The starting design was an 86-residue minibinder that laid two helices against a largely helical face of bacterioferritin, a bacterial iron-storage protein.

Target sequence: MSASLEPVTKASDELKSLLNAAIAREIQVSIQYMWQHVQVVGVKAYAVRDEFKKVAIEEMKHAETIAERLWYLGGTPTTKPAEIKVGTNLKEFLEFDAQAEVEAVEMYRKIIALATQEGDVTTAFIFKEILEDEEEHHDIFTTMLEEL

Starting binder sequence: SRYERLLAKYDRQIAGYEKRMAKYAKRFTKLLGQYLKLAAQGRADDPVAEKKFRDIYKVIGQYLKVDAPYDKVIEKYLATEALLNQ

Predicted complex (target, then binder):
């Protein structure tokens, strides 16, 4: 009995395209949040500075997870970021970041719905976990924005 | 006290890590600025822009490798400071 070399789950071209858009977005925000981390200085700003770094690292892990899934599904992960929007001051950083998280939540809800419709339970599960993180990121950024 | 000597030790370690991290942060800031300028000109797909982008990811990795032990020393500092203030 020969083992199949093909993935046991088939994904549509539309789903694979959305996964690549997600990878590009995760690459974008990981760099965007790292930029903001290195720009925030001063002992009194340490907690805010540290939040940008922690979220950036989580986004790097998201990019890796999505890329590994896309690779298994027979797609080729992108290495190019979506448009990076860094901002010029802390208020602008947080406004851009909160908006980026809103956009991610919307994108990931679409991915979950399509994966579910296609019977791709694993992709839906992966994105449900990532979506929880993105809602937490949105809460972090909006909370920091309110405390300004 | 013993706690005061530990805090002094941790301060020196922190300063060393911060110096190394600042080097990578400066390089990252420069590379990203150059990349964003090219992207604004519609040149994000130029071989030069693509190389700068790969170098950005590499320098972030270098920064984070120093940041990991730095965070551990910060944790030790804060724990020791809390004990000193009891």
């Amino acid at each position: 009995m020969s083992a199949s070399l093909e993935p046991v789950t088939k994904a549509s071209d539309e789903l694979k395209s959305l996964l690549n858009a997600a990878i590009a977005r995760e690459i974008q925000v990981s760099i965007q949040y790292m930029w903001q981390h290195v720009q925030v200085v001063g002992v009194k700003a340490y907690a805010v500075r540290d939040e940008f770094k922690k979220v950036a690292i989580e986004e790097m892990k998201h990019a890796e997870t999505i890329a590994e899934r896309l690779w298994y599904l027979g797609g080729t992960p992108t290495t190019k970021p979506a448009e990076i929007k860094v901002g010029t001051n802390l208020k602008e950083f947080l406004e851009f970041d909160a908006q980026a998280e809103v956009e991610a939540v919307e994108m990931y809800r679409k991915i979950i719905a399509l994966a579910t419709q296609e019977g791709d339970v694993t992709t839906a599960f992966i994105f449900k976990e990532i979506l929880e993180d993105e809602e937490e990121h949105h809460d972090i950024f909006t909370t920091m924005l309110e405390e300004l | 006290s013993r706690y005061e000597r530990l805090l002094a030790k941790y301060d020196r370690q922190i300063a060393g890590y911060e110096k190394r991290m600042a080097k990578y942060a400066k390089r990252f800031t420069k590379l990203l600025g150059q990349y964003l300028k090219l992207a604004a000109q519609g040149r994000a797909d130029d071989p030069v822009a693509e190389k700068k982008f790969r170098d950005i990811y590499k320098v972030i990795g270098q920064y984070l490798k120093v940041d990991a032990p730095y965070d551990k020393v910060i944790e030790k500092y804060l724990a020791t400071e809390a004990l000193l203030n009891q």

All structures and effects on binding described here were predicted by a model, not measured in a laboratory.

From the binder's first helix, A25, F28, T29 and L32 covered a hydrophobic patch formed by target I31, M34, W35 and V38. From the second, F53, I56, Y57, I60, Y63 and L64 met the same patch and its surroundings. Charged pairs flanked this core: binder D45 formed a salt bridge with target K80 at one end, and binder D67 and D71 paired with target K53 at the other.

In trial 1, F53→L gave what was expected to be a stronger binder than the start. The phenylalanine had rested against target I27, I31 and P81, whereas leucine kept only P81. Meanwhile, binder Y57 gained a hydrogen bond to the backbone of target T79, and binder E50 reached target K80. The smaller side chain may have let its neighbors settle against this target loop. This variant became the working design.

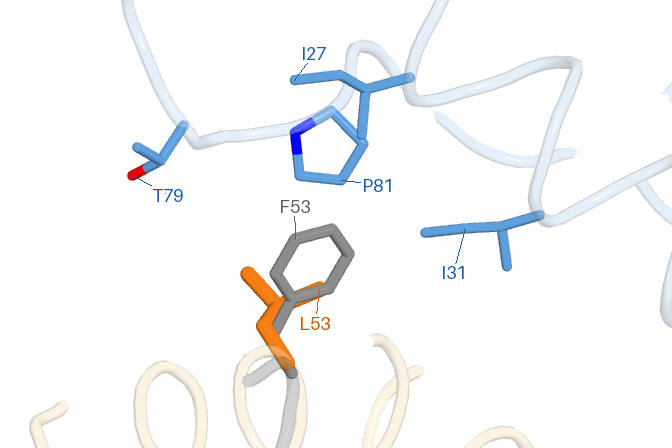
F53→L beside target I27, I31, T79 and P81, with the old side chain in gray, the new one in orange and target residues in blue. Only one of the repeated predictions is pictured each time, with dashes for its possible hydrogen bonds; the discussion ignores those that don't recur across predictions.

Trial 2 made F28→L + L36→F in the first helix, and a much weaker binder was expected. Binder F28 had spanned target I31, M34, W35 and V38, but leucine only grazed the last two. Binder F36 added target V86 to the existing contact with I84, while binder E50 lost its salt bridge to target K80. Removing a broad ring from the central patch was the likelier cause, though the edits were not separated. Neither was kept.

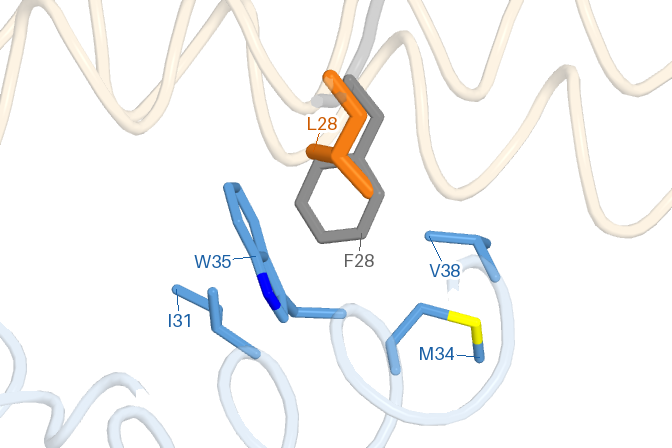
F28→L with target I31, M34, W35 and V38.

Y35→F + I56→W, in trial 3, was also expected to yield a far weaker binder. Locally, contact increased: binder F35 sat closer against target P81, and W56 reached target M34 as well as I31. Elsewhere, however, binder A25, F28 and T29 lost their respective interactions with target V38, I31 and Q39. The bulky tryptophan may have pushed the first helix out of place, and the pair was discarded.

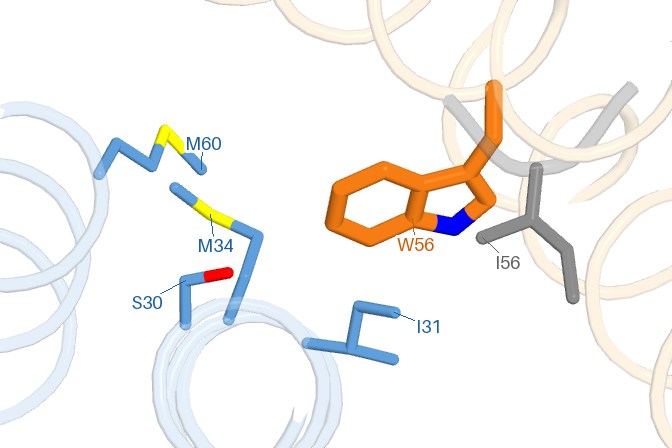
I56→W with target S30, I31, M34 and M60.

Trial 4 combined F28→K + T29→I, and the result was expected to be a much weaker binder. The model could not place it reliably on the target, so its new contacts were unknown. Lysine put a charge where a ring had covered the hydrophobic patch, and isoleucine lacked the hydroxyl with which binder T29 had bonded to target Q39. Either could have contributed, and the working design stood.

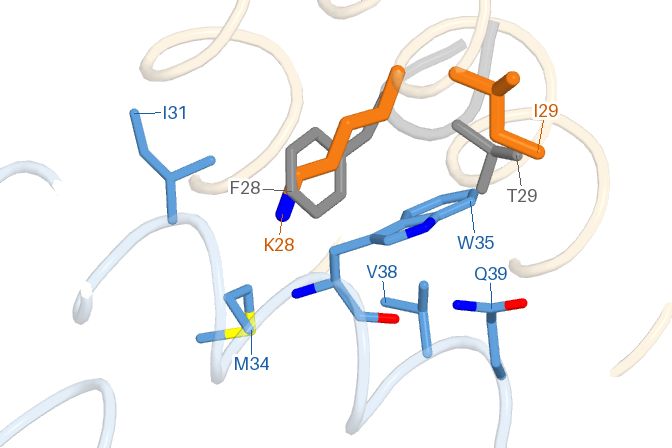
F28→K + T29→I with target I31, M34, W35, V38 and Q39.

A weaker binder was expected from trial 5, T29→K + L53→E. Binder K29 lay against target W35 in place of the hydrogen bond to Q39. Binder E53 stayed on target P81 and formed a salt bridge with K80, but binder L36 left target I84. Charged groups pay a price for shedding water, which the new bridge perhaps failed to repay. Both edits were dropped.

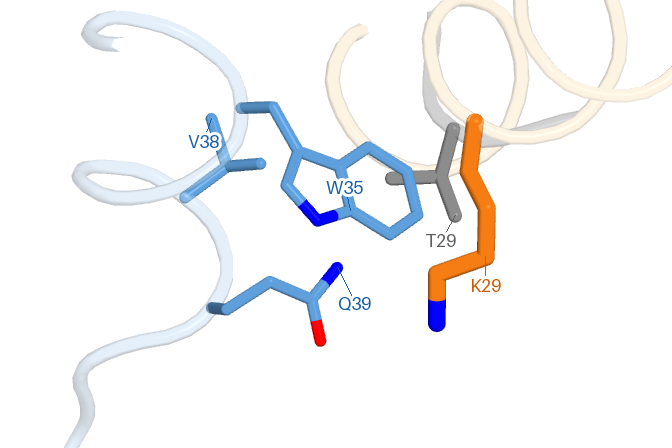
T29→K with target W35, V38 and Q39.

In trial 6, D67→T on the second helix left expected binding about the same. The aspartate had formed a salt bridge with target K53, which threonine scarcely reached. That bridge therefore seemed dispensable in this design, as exposed ion pairs often are. The working design retained D67.

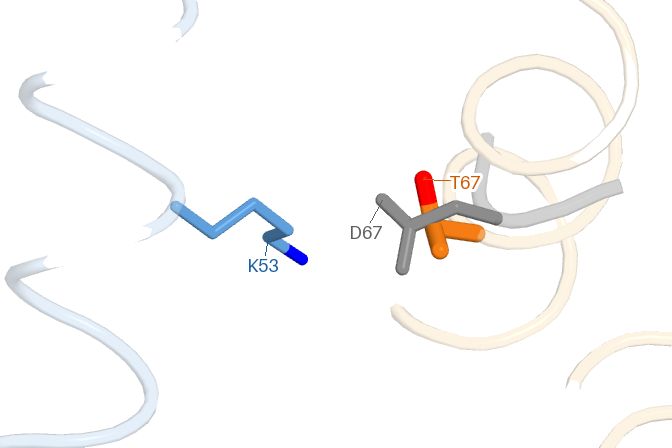
D67→T with target K53.

Trial 7, L53→W, was expected to produce a far weaker binder. Where leucine had touched target P81, tryptophan also met I27, I31 and I84 and hydrogen-bonded to the T79 backbone. Its neighbors lost out: binder I56 left target I31, and binder Y57 lost both target I27 and its own bond to T79. Read alongside trial 1, this suggested that a large ring here gained contacts by displacing more useful ones. Leucine stayed.

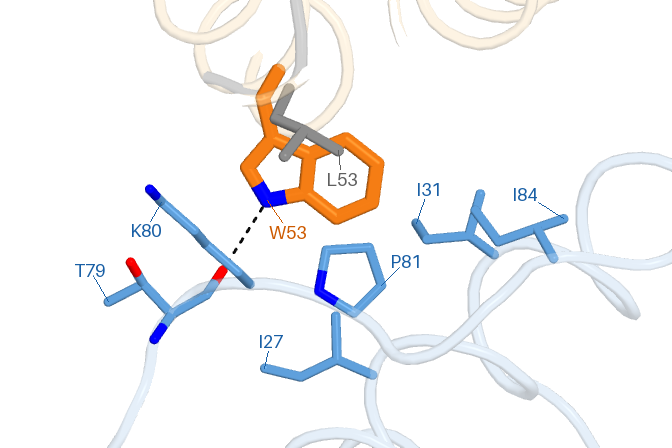
L53→W with target I27, I31, T79, K80, P81 and I84.

With I56→V + D67→Q, trial 8 was expected to give a weaker binder. Valine, one carbon smaller, nearly lost touch with target I31, while glutamine remained against target K53 without a salt bridge. Since that bridge had been expendable in trial 6, suspicion fell on the reduced hydrophobic contact, although glutamine need not behave like threonine. The pair was set aside.

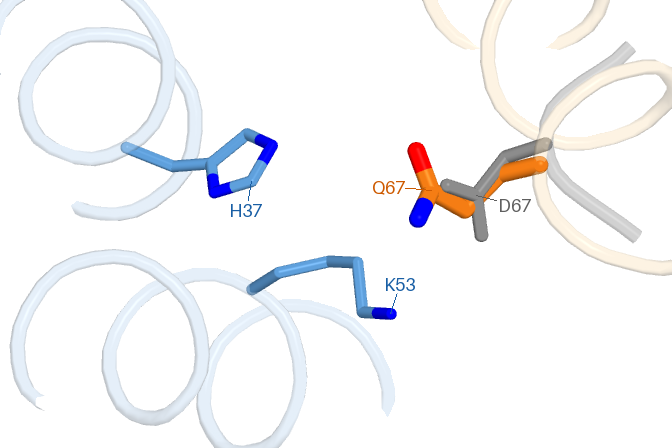
D67→Q with target H37 and K53.

Trial 9 introduced Y35→I + L36→Q in the first helix, and a stronger binder was expected. Binder Y35 had only brushed target P81 and I84, and isoleucine made no lasting contact. Binder Q36 replaced a nonpolar contact with target I84 by a hydrogen bond to its backbone, a plausible match because loops often leave backbone groups available.

The surrounding contacts shifted too. Binder E18 and T29 gained hydrogen bonds to the target's G42 backbone and W35, respectively, binder L32 moved from target I31 to I84, and binder E50 released target K80. Neither edit could be credited alone, and both entered the working design.

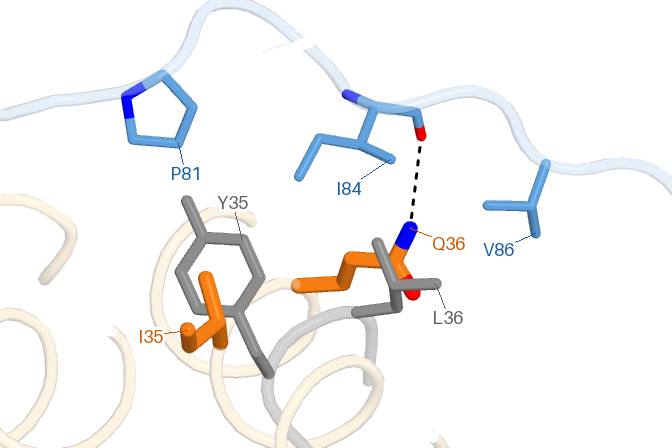
Y35→I + L36→Q with target P81, I84 and V86.

In trial 10, I14→L + Y70→D was expected to make a much weaker binder. Binder L14 drew closer to target V43. Binder Y70 had lain along target R49 and hydrogen-bonded to the G42 backbone, and the short aspartate did neither, despite a charge complementary to arginine. Binder Y63 gained contacts, but binder F28, L64 and D67 lost some. The tyrosine's reach probably helped to seat this end of the second helix. The edits were not carried forward.

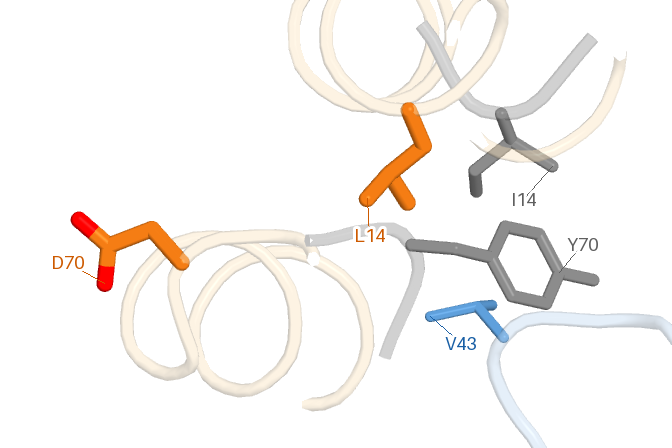
I14→L + Y70→D with target V43, the old binder superimposed on the new pose.

A far weaker binder was likewise expected from M21→F + Y63→F in trial 11. Binder position 21 made only glancing contacts before and after. At position 63, phenylalanine touched target H37 and V38 but could not keep the tyrosine's hydrogen bond to target R49. Binder A25 and F28 also slipped off target V38, and binder T29 lost its bond to target W35. The missing hydroxyl, the added bulk at 21 or both may have unsettled the core, and neither edit was retained.

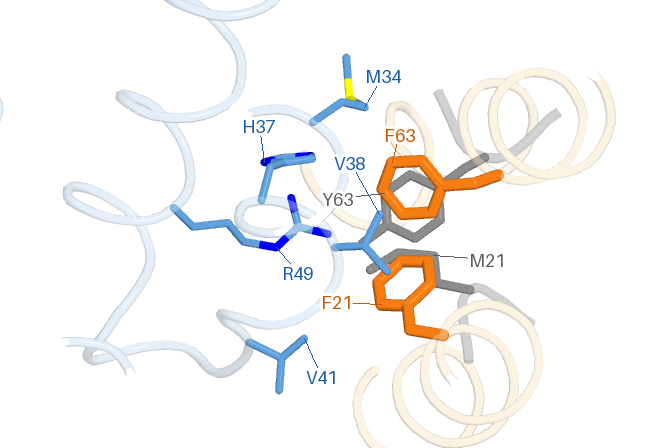
M21→F + Y63→F with target M34, H37, V38, V41 and R49.

Trial 12, I74→V + E75→K, gave a binder expected to be neither clearly stronger nor weaker. Valine preserved the contacts with target V43 and Y46, and lysine leaned on Y46 where glutamate had hydrogen-bonded to it. Binder I14 gained contact with target V43, while binder E18 lost its bond to target G42. This edge of the interface appeared tolerant, and the working design was unchanged.

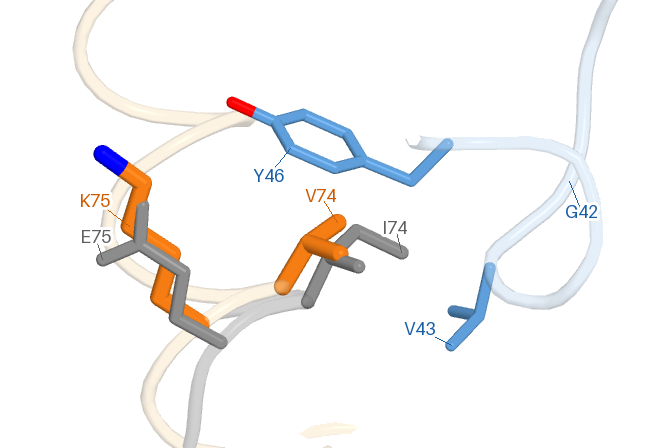
I74→V + E75→K with target G42, V43 and Y46.

In trial 13, I14→W was expected to give a weaker binder. Tryptophan pressed against target V43, which isoleucine had only skimmed, and binder E18 again lost its bond to target G42. The same loss had accompanied a neutral result in trial 12, so the contacts did not fully explain the decline. Isoleucine remained.

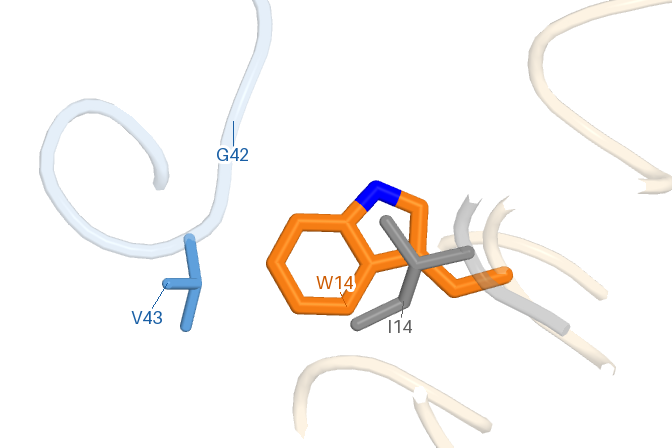
I14→W with target G42 and V43.

Trial 14 paired I35→Y + D71→N, and the variant was expected to be a stronger binder. The restored tyrosine now rested on target P81. Binder D71 had formed salt bridges with target R49 and K53, but had also sat near the negative charge of target D50. Neutral asparagine kept the contact with target Y46 and hydrogen-bonded to R49 without that repulsion. Charge relief, the tyrosine's contact or both could have accounted for the gain, and both edits joined the working design.

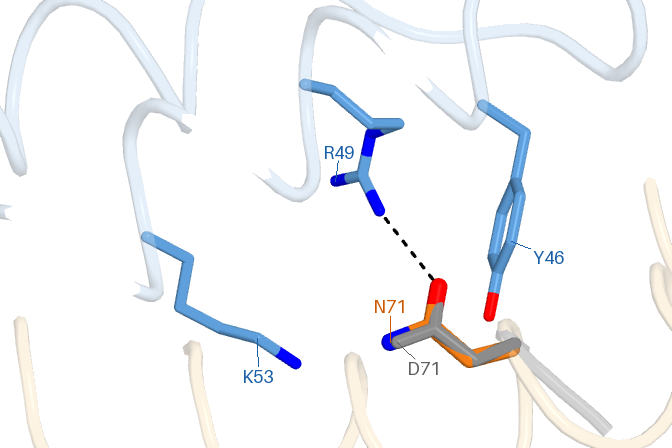
D71→N with target Y46, R49 and K53.

For E18→R + D45→Q, in trial 15, a weaker binder was expected. Binder position 18 remained at the fringe of target V41. In the binder's loop, Q45 gave up the salt bridge with target K80, and farther away binder Y70 came off target R49. The lost ion pair was a plausible cause, but it was not tested alone. The edits were rejected.

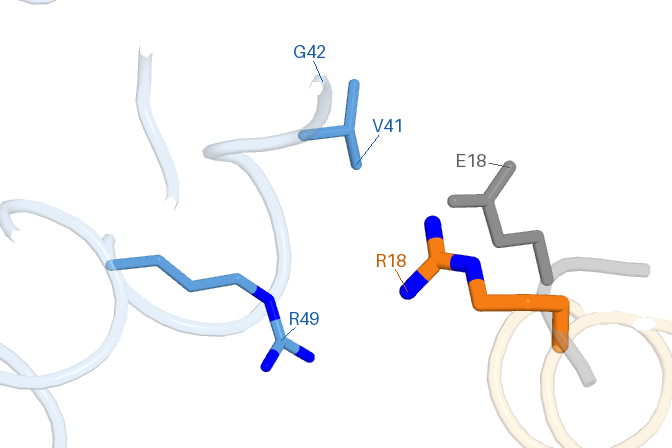
E18→R with target V41, G42 and R49.

Trial 16 made T29→Y + Y63→F, and a much weaker binder was expected. Binder T29 had hydrogen-bonded to target W35, whereas tyrosine found no stable partner. Binder F63 lay against target W35 and V38 without the bond to R49. Binder A25 and F28 again left target V38, and F28 also left M34. The resemblance to trial 11 pointed to the Y63 hydroxyl, although each trial included a second edit. The working design stood.

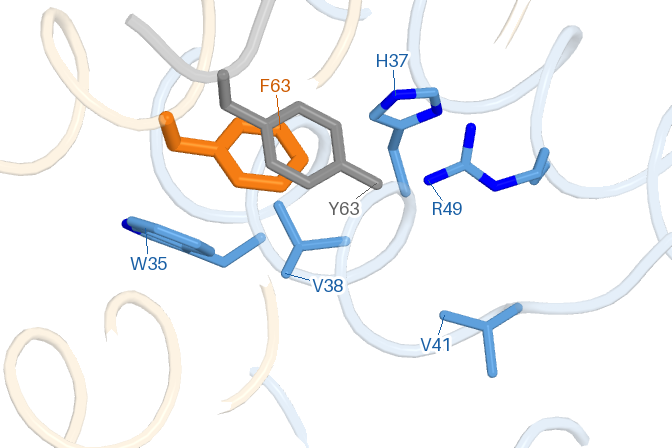
Y63→F with target W35, H37, V38, V41 and R49.

The best design overall was that of trial 14, expected to be a far stronger binder than the start. Its net edits were L36→Q + F53→L + D71→N, since position 35 had returned to tyrosine.

Final binder sequence: SRYERLLAKYDRQIAGYEKRMAKYAKRFTKLLGQYQKLAAQGRADDPVAEKKLRDIYKVIGQYLKVDAPYNKVIEKYLATEALLNQ

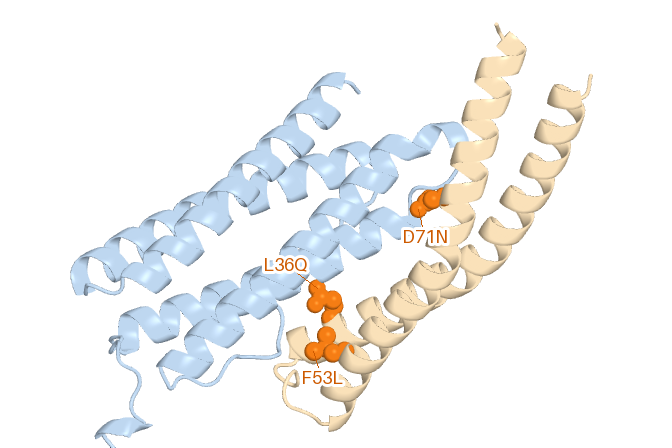
The final complex, with the target in pale blue, the binder in pale orange and the side chains that differ from the start as orange spheres.

Taken together, the predictions favored a binder that covered target I31, M34, W35 and V38 with fitted hydrophobic side chains: an aromatic F28, supported by A25, L32, Y57, I60 and L64. At binder position 53, beside target P81, they preferred a medium-sized leucine to either aromatic ring tried. Around this core, mostly on the evidence of paired edits, they favored hydrogen-bonding groups: a small T29 for target W35, Q36 near the target's I84 backbone, tyrosines at 63 and 70 for target R49 and G42, and a neutral N71 near target D50. An acidic D45 opposite target K80 was also preferred, while binder positions 67, 74 and 75 allowed some variation.

The changes to avoid in the binder, by these predictions, were tryptophan at 14, 53 and probably 56, a smaller or charged residue at 28, and loss of the tyrosine at 63 or 70. A side chain that gained contacts while dislodging its neighbors usually fared worse than one that left them seated.